The nanobody covered a patch of its target made of a stretch near the amino terminus, a strand with the loop that follows it, and part of a helix. The target was the UPF0125 protein CBR65_16870 from Gammaproteobacteria.

Target sequence: MADFDLITVEVAYALPHQQKIIELLVEPGTTALQAVERSGIVKIFPEIEITSARMGIFGQALGTKGLNPPDTYELHPGDRVEIYRPLKSDPKEARRKRAEKTKEADTGD

Starting nanobody: QVQLVETGGGLVQPGGSLRLSCTASGFTIAGLLNTWYRQAPGKQRELVAVIYADPTRTNYTDSVRGRFTISRDNTKNMVYLQMNSLKPEDTAVYYCNVNGPNSWGQGTQVTVSS

Computed backbone of the complex, before any changes:
Amino acid sequence: MADFDLITVEVAYALPHQQKIIELLVEPGTTALQAVERSGIVKIFPEIEITSARMGIFGQALGTKGLNPPDTYELHPGDRVEIYRPLKSDPKEARRKRAEKTKEADTGD
Amino acid sequence: QVQLVETGGGLVQPGGSLRLSCTASGFTIAGLLNTWYRQAPGKQRELVAVIYADPTRTNYTDSVRGRFTISRDNTKNMVYLQMNSLKPEDTAVYYCNVNGPNSWGQGTQVTVSS
């Protein structure tokens, strides 16, 4: 692996009664999001919305406490990207998001 | 269901050539890391060739560099290993893989012998 400039990482998705862990070879500079995409785990669990899924590494949510978000967090050897289950939509939150989008479109110059 | 099937192996004399093929079904290989491994009798499986997610980048173990060429055909969803100037030490079962060692096919036997 070292001769090929490759690192081993994992992508995991845990449900109450099931866990899937996929081991990957990736090159240095590969992001958490890229590893999730390449793993094929979304084909196994179509409920995962890759563009909005919450993810963590060793119990720490990406995009928090100074960690880069999934699309820019570069993986290290032995990292496990843990995909969190989707949250149920909140009607108030969905309405707020639509209002926010409309506001951006109205102000888009 | 994801499957990888290796073909193209056979018996060949030293100095000969073979082209191995890897057919992927159940997923698309474009933009993914693809590898060829080999395992000689009594030895551990070793990584032989890589085509990276960026397909302009390839790498090889030293013993095959300059003799073997990995390539990918996204339209056929296939990976190839062109093996030239074959030597008896290239005798092994060859396996393709995508993204690393999650599952293995049956492999294809390559035997280089007088």

Complexes were modelled by computer, so every structure and binding outcome here is a prediction rather than a measurement. Residues are numbered sequentially along each chain, not by an antibody scheme. Each step mutated the binder and compared it with the baseline, the best design so far.

## Step 1: Position 101

Pro101→Lys replaced a CDR3 residue that rested against the target's Leu25. The mutation was predicted to make binding far worse, and no reliable complex emerged. A charged side chain probably suited this nonpolar contact poorly, especially with the target's Arg38 nearby.

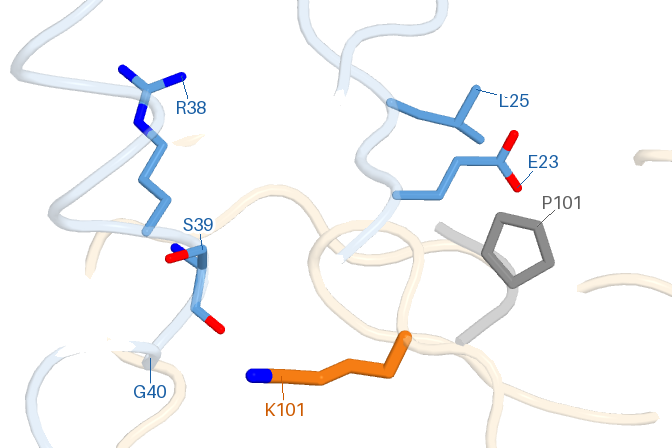
Pro101→Lys on the earlier pose near target Leu25 and Arg38, with the old side chain gray, the new one orange and target residues blue. Throughout, dashed lines are the polar contacts of just the one model drawn; the description keeps to bonds found in a majority of the models.

## Step 2: Positions 28, 52 and 53

Thr28→Gly in CDR1 came with Tyr52→His and Ala53→Gly in CDR2. Tyr52 had hydrogen-bonded to the target's Phe4 backbone and packed against its Leu6 and Glu27. Thr28 had grazed target Lys43, and Ala53 target Glu27 and Arg38.

This binder fell far short of the baseline in predicted binding and had no dependable pose. The glycines may have loosened the loops, but no mutation was isolated.

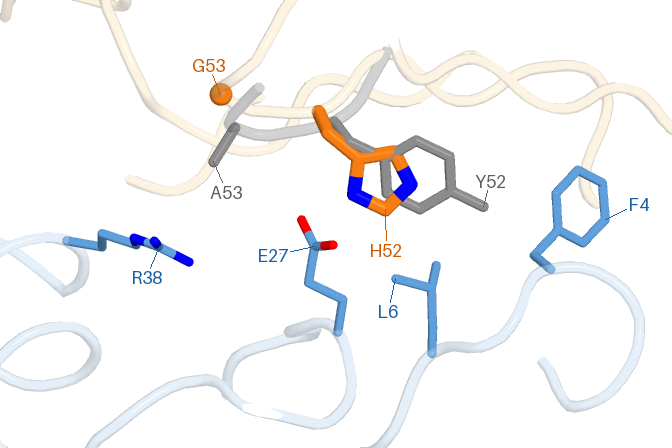
Tyr52→His and Ala53→Gly on the earlier pose, beside target Phe4, Leu6, Glu27 and Arg38.

## Step 3: Positions 52, 54 and 101

Tyr52→His was next combined with Asp54→Glu and Pro101→Leu. Tyr52 had engaged the target's Phe4, Leu6 and Glu27, and Pro101 its Leu25, while Asp54 had no lasting contact. Relative to the baseline, the predicted interaction became stronger, and all three mutations were carried forward.

His52 hydrogen-bonded to target Glu27, Leu101 packed against target Ser39, and Glu54 stayed free. The binder's Asn99 traded a hydrogen bond to the target's Arg38 backbone for one to its Leu25 backbone. Binder Arg57 lost its salt bridge to Glu27, and binder Thr61 its contact with Phe4. The new contacts may have outweighed these losses, though credit could not be divided.

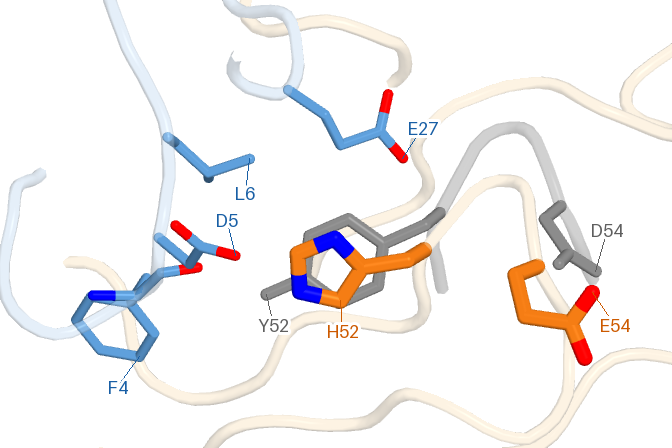
Tyr52→His and Asp54→Glu beside target Phe4, Leu6 and Glu27.

## Step 4: Positions 32, 52 and 53

The mutations were Leu32→Asn, His52→Tyr and Ala53→Ile. Leu32 had packed against the target's Arg38, His52 had engaged its Leu6 and Glu27, and Ala53 had made a backbone hydrogen bond to Glu27. Predicted binding improved greatly, making this the baseline.

Tyr52 regained the bond to the target's Phe4 backbone and packed against Phe4, Leu6 and Glu27. Ile53 kept the backbone bond and leaned on Arg38, which Asn32 now only brushed. The binder's Asn99 reversed its earlier trade. Arginine has a nonpolar stem, and isoleucine may have covered it well, although the mutations were tested only together.

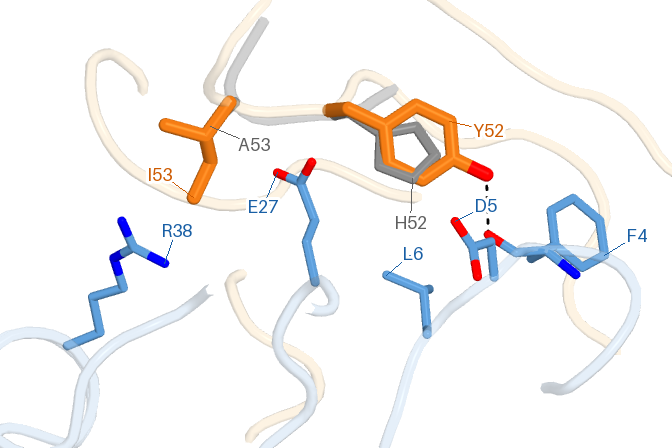
His52→Tyr and Ala53→Ile beside target Phe4, Leu6, Glu27 and Arg38.

## Step 5: Position 57

Arg57→His changed a CDR2 residue that, in this baseline, lightly touched the target's Asp5 and Glu27. Versus the baseline, the variant was predicted to bind far worse, with no trustworthy pose. Such faint contacts hardly explained the loss, though arginine's long reach and positive charge may have mattered near these acids.

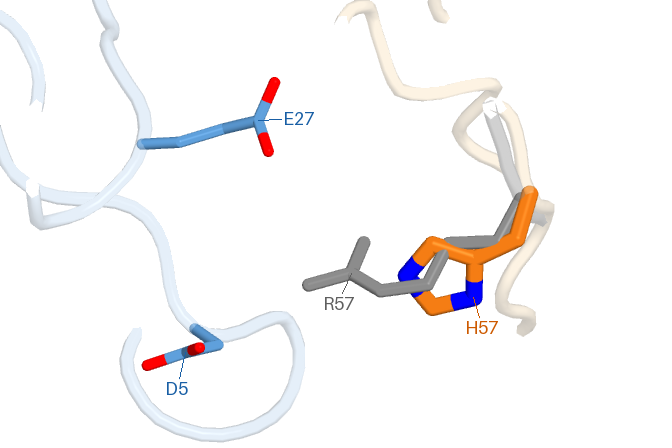
Arg57→His on the earlier pose, near target Asp5 and Glu27.

## Step 6: Position 33

Leu33→Gln altered a CDR1 residue nestled against the target's Leu6 and Leu25. It made the binder far worse in the prediction, and no convincing complex formed. Burying a polar amide between leucines was probably costly.

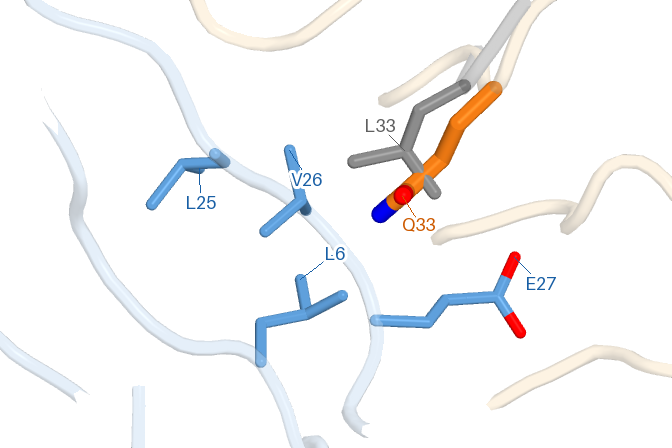
Leu33→Gln on the earlier pose, beside target Leu6 and Leu25.

## Step 7: Position 27

Phe27→Ile replaced a CDR1 ring that packed against the target's Arg38. The binder with isoleucine was predicted to outbind the baseline and took its place. Ile27 made no persistent target contact, so the contacts did not explain the gain.

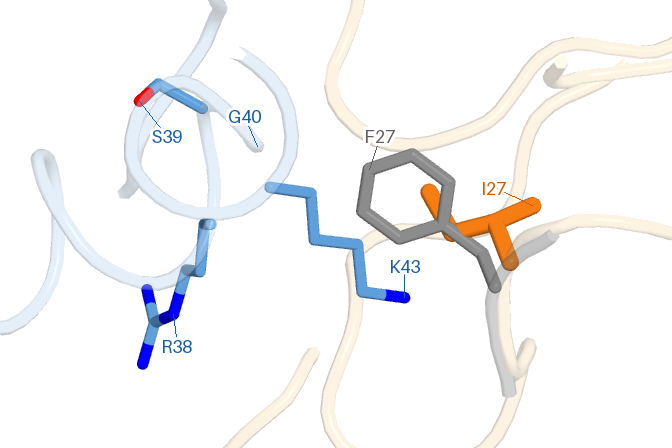
Phe27→Ile near target Arg38, Ser39 and Lys43.

## Step 8: Positions 32, 53 and 57

Asn32→Leu and Ile53→Ala restored starting residues, alongside Arg57→Lys. Asn32 had brushed the target's Arg38, Ile53 had packed against it, and Arg57 now formed a salt bridge with target Glu27. Relative to the baseline, the modelled interaction was far weaker.

Leu32 returned to Arg38, but Ala53 kept only its backbone bond to Glu27, and Lys57 held no steady contact. The binder's Glu54 gained a backbone bond to Glu27, while its Leu101 left target Ser39. Losing both the isoleucine packing and the salt bridge plausibly outweighed the gains.

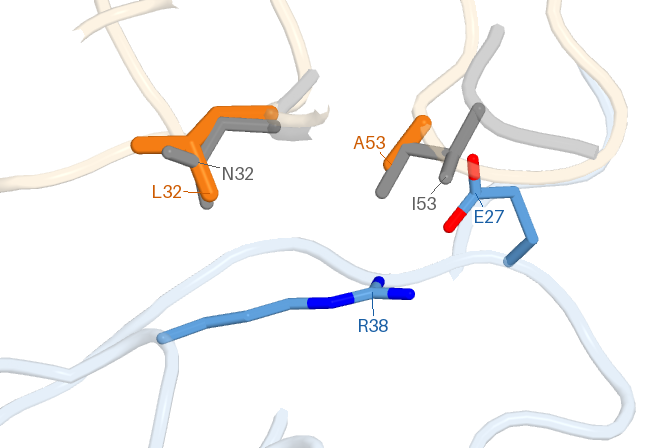
Ile53→Ala and Asn32→Leu beside target Glu27 and Arg38.

## Step 9: Position 57

Arg57→Gly removed the side chain that paired with the target's Glu27. Predicted binding worsened sharply, leaving no reliable pose. As with histidine, the loss suggested that a long, positive side chain belonged here.

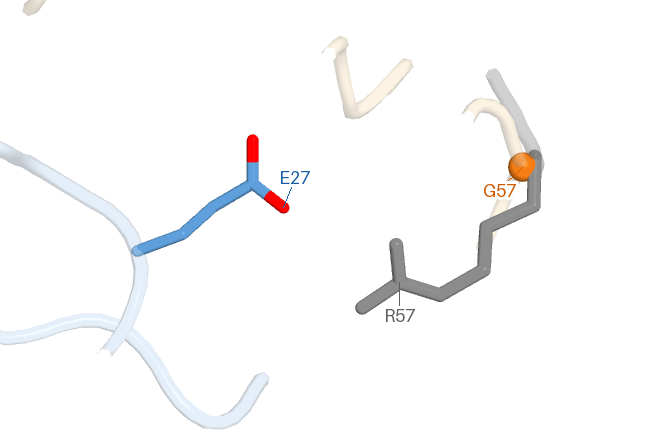
Arg57→Gly on the earlier pose, beside target Glu27.

## Step 10: Positions 31, 33 and 53

Gly31→Asp, Leu33→Asn and Ile53→Met came together. Gly31 had skimmed the target's Arg38, Leu33 had packed against its Leu6 and Leu25, and Ile53 had engaged its Glu27 and Arg38. Versus the baseline, the variant was expected to bind far worse.

The binder adopted a different pose, with Asn33 hydrogen-bonding to target Phe58 and Gln60, and Asp31 and Met53 just reaching Gln60. Weakened nonpolar packing may have released it from the original site.

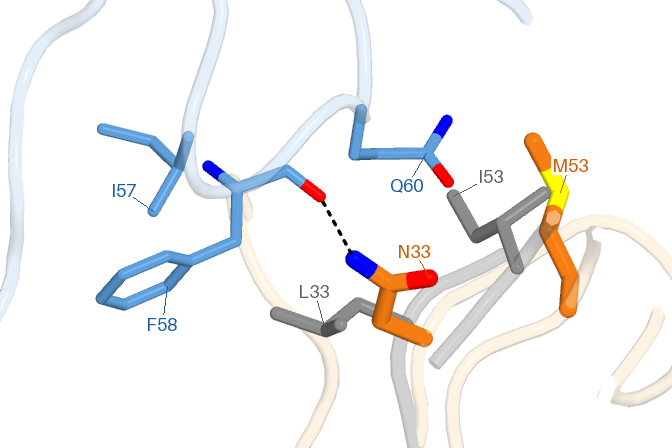
Leu33→Asn and Ile53→Met near target Phe58 and Gln60, with the old binder laid onto the new pose.

## Step 11: Positions 52, 100 and 101

Tyr52→Arg accompanied Gly100→Glu and Leu101→Tyr. Tyr52 had engaged the target's Phe4, Leu6 and Glu27, Gly100 had skimmed its Glu23 to Leu25 strand, and Leu101 had met its Ser39. Together they made predicted binding far worse, without a dependable pose. Lost ring packing or crowding in CDR3 could have been responsible.

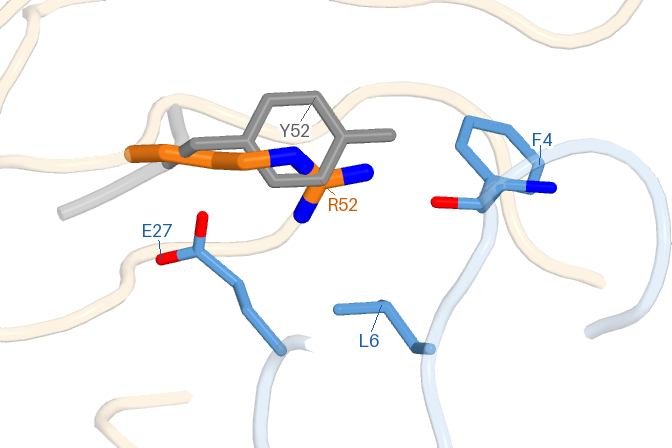
Tyr52→Arg on the earlier pose, beside target Phe4, Leu6 and Glu27.

## Step 12: Positions 57, 99 and 101

This step combined Arg57→Tyr, Asn99→Ala and Leu101→Thr. Arg57 had paired with the target's Glu27, and Leu101 had touched its Ser39. Asn99 had bonded backbone to backbone with target Leu25 and also to the target's Arg38 backbone.

The binder badly underperformed the baseline in the prediction and found no secure pose. Removing polar side chains from both CDR2 and CDR3 probably contributed.

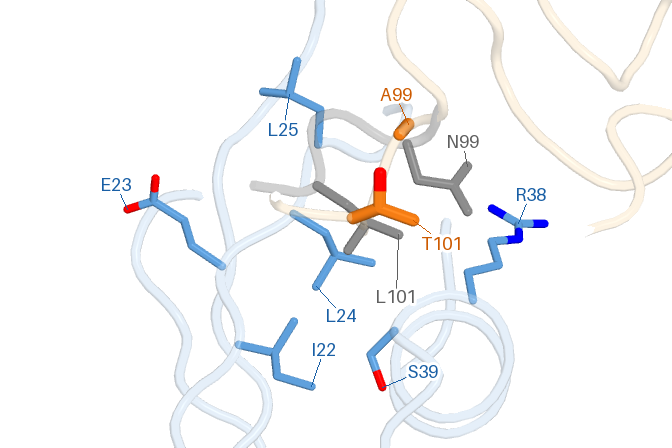
Asn99→Ala and Leu101→Thr on the earlier pose, near target Leu25, Arg38 and Ser39.

## Step 13: Positions 26, 99 and 101

Gly26→Asp joined Asn99→Asp and Leu101→Phe. Gly26 had grazed the target's Lys43, Asn99 had bonded to its Leu25 and Arg38, and Leu101 had met its Ser39. Relative to the baseline, the computed interaction was far weaker, with no credible pose. Aspartate's side chain cannot donate a hydrogen bond as asparagine's can, which was one possible cause.

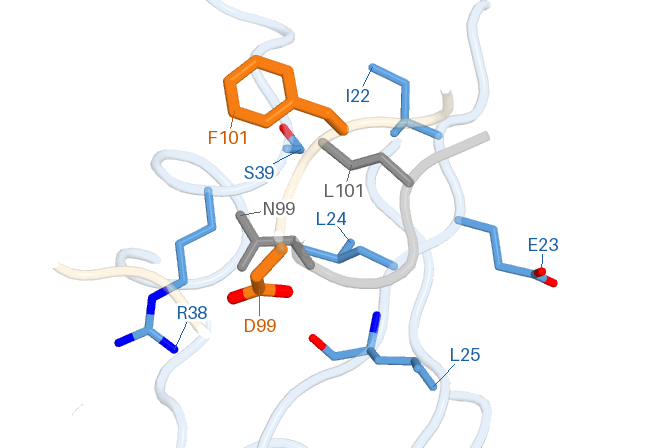
Asn99→Asp and Leu101→Phe on the earlier pose, near target Leu25, Arg38 and Ser39.

## Step 14: Positions 31, 52 and 99

The mutations were Gly31→Asn, Tyr52→Val and Asn99→Leu. Gly31 had lain near the target's Arg38, while Tyr52 and Asn99 had bonded to the target backbone at Phe4, and at Leu25 and Arg38, respectively. Predicted binding fell steeply, and the pose was uncertain. Valine and leucine lack side-chain hydrogen-bonding groups, a plausible reason.

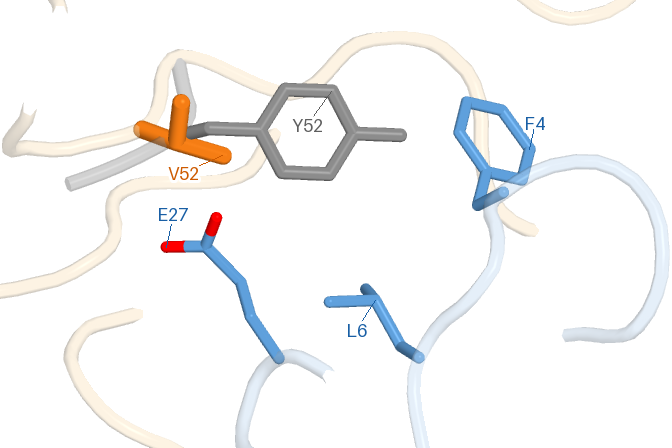
Tyr52→Val on the earlier pose, beside target Phe4, Leu6 and Glu27.

## Step 15: Positions 31, 53 and 59

Gly31→Phe and Ile53→Met changed neighbours of the target's Arg38. With them came Asn59→Arg, at a CDR2 residue that had bonded to the target's Asp3 backbone and packed against its Phe4. Versus the baseline, the variant was predicted to bind far worse and had no reliable pose. The bulkier side chains may not have fitted.

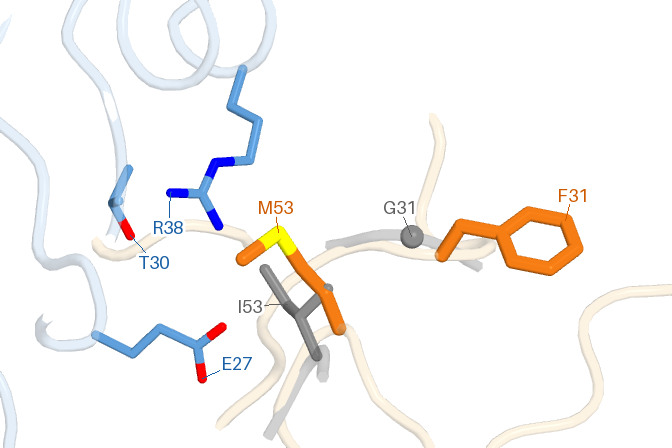
Ile53→Met and Gly31→Phe near target Glu27, Thr30 and Arg38.

## Step 16: Positions 33, 57 and 59

Leu33→Asp, Arg57→Leu and Asn59→Ser were combined. Leu33 had met the target's Leu6 and Leu25, Arg57 its Glu27, and Asn59 its Asp3 and Phe4. They made the binder far worse in the model, with no convincing complex. Placing a charge between leucines was a likely cost, echoing glutamine there.

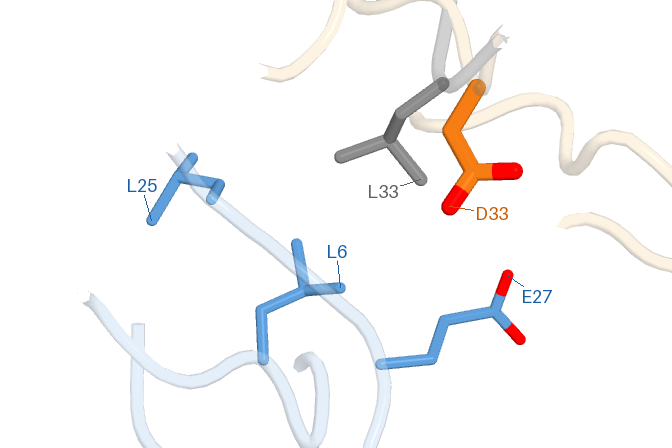
Leu33→Asp on the earlier pose, beside target Leu6, Leu25 and Glu27.

## Step 17: Position 100

Gly100→Leu added a side chain where CDR3 skimmed the target's Glu23, Leu24 and Leu25. This binder was predicted to trail the baseline by far and lacked a trustworthy pose. Glycine probably allowed a close approach or a backbone shape unavailable to larger residues.

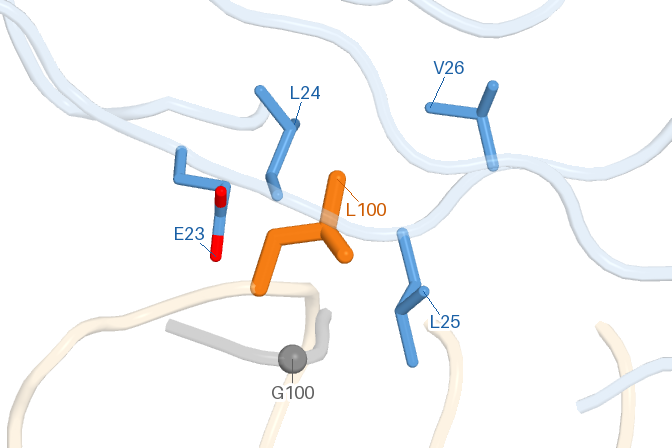
Gly100→Leu on the earlier pose, along target Glu23 to Val26.

## Step 18: Position 53

Ile53→Glu replaced the residue that packed against the target's Arg38 and made a backbone bond to its Glu27. Relative to the baseline, the predicted interaction was far weaker.

Glu53 formed a salt bridge with Arg38, the binder's Leu33 and Asn99 packed against that arginine, and its Gly100 gained a backbone bond to target Leu25. However, Leu33 left the target's Leu6 and Leu25, and binder Tyr52 lost its bond to Phe4. The new charge pair apparently came at the expense of more valuable contacts.

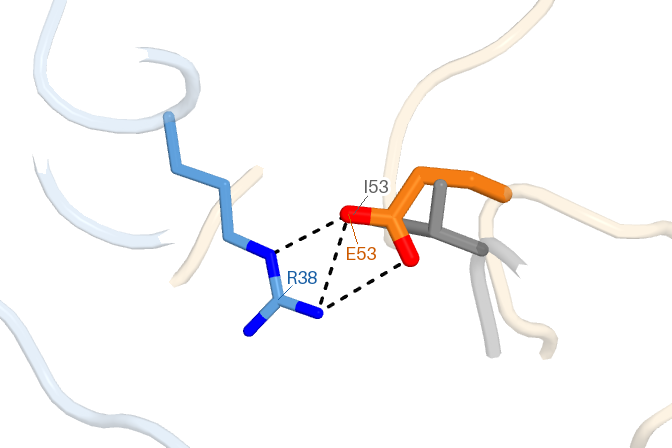
Ile53→Glu beside target Arg38, with the old binder laid onto the new pose.

## Step 19: Positions 33, 52 and 100

Leu33→Ile came with Tyr52→Trp and Gly100→Asp. Leu33 had met the target's Leu6 and Leu25, Tyr52 its Phe4, Leu6 and Glu27, and Gly100 had skimmed its strand. Predicted binding worsened greatly, with no dependable pose. Filling position 100 might have sufficed, leaving the other two mutations hard to judge.

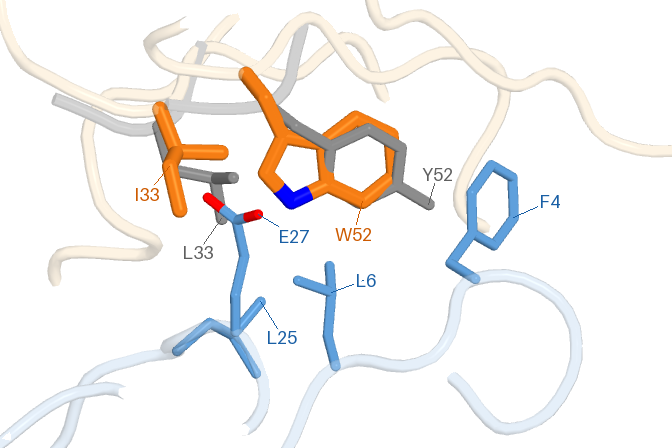
Tyr52→Trp and Leu33→Ile on the earlier pose, beside target Phe4, Leu6, Leu25 and Glu27.

## What the predictions favored

The best design came from step 7 and carried Phe27→Ile, Leu32→Asn, Ala53→Ile, Asp54→Glu and Pro101→Leu. It was predicted to bind far better than the start, with a confidently modelled interface.

Final nanobody: QVQLVETGGGLVQPGGSLRLSCTASGITIAGNLNTWYRQAPGKQRELVAVIYIEPTRTNYTDSVRGRFTISRDNTKNMVYLQMNSLKPEDTAVYYCNVNGLNSWGQGTQVTVSS

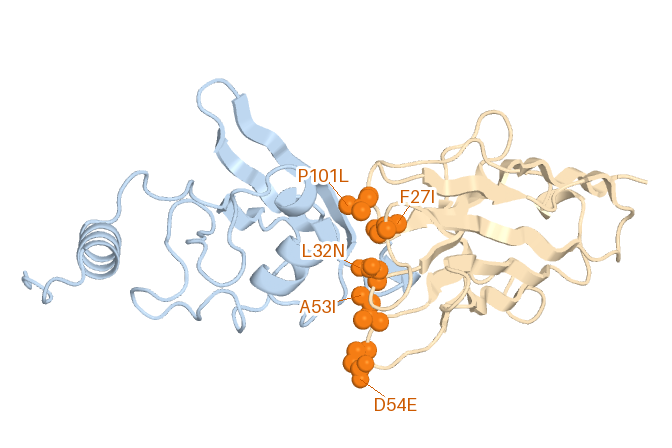
The whole final complex, with the target pale blue, the binder pale orange and side chains differing from the start as orange spheres.

The predictions favored nonpolar cover from the binder: Leu33 on the target's Leu6 and Leu25, Ile53 on its Arg38, and Leu101 on its Ser39. The binder's Leu47, Val50 and Thr61, never varied, packed against target Phe4.

They also favored hydrogen bonds to the target backbone from Tyr52, Asn59 and Asn99, although these positions were changed only in combinations. Single mutations supported the binder's Arg57 opposite target Glu27, its small Gly100 beside the strand, and isoleucine over phenylalanine at its position 27.

The changes to avoid, by these predictions, were polar residues at binder position 33, replacement of Arg57, bulk at 100, lysine at 101, and glutamate at 53, even though it made a salt bridge.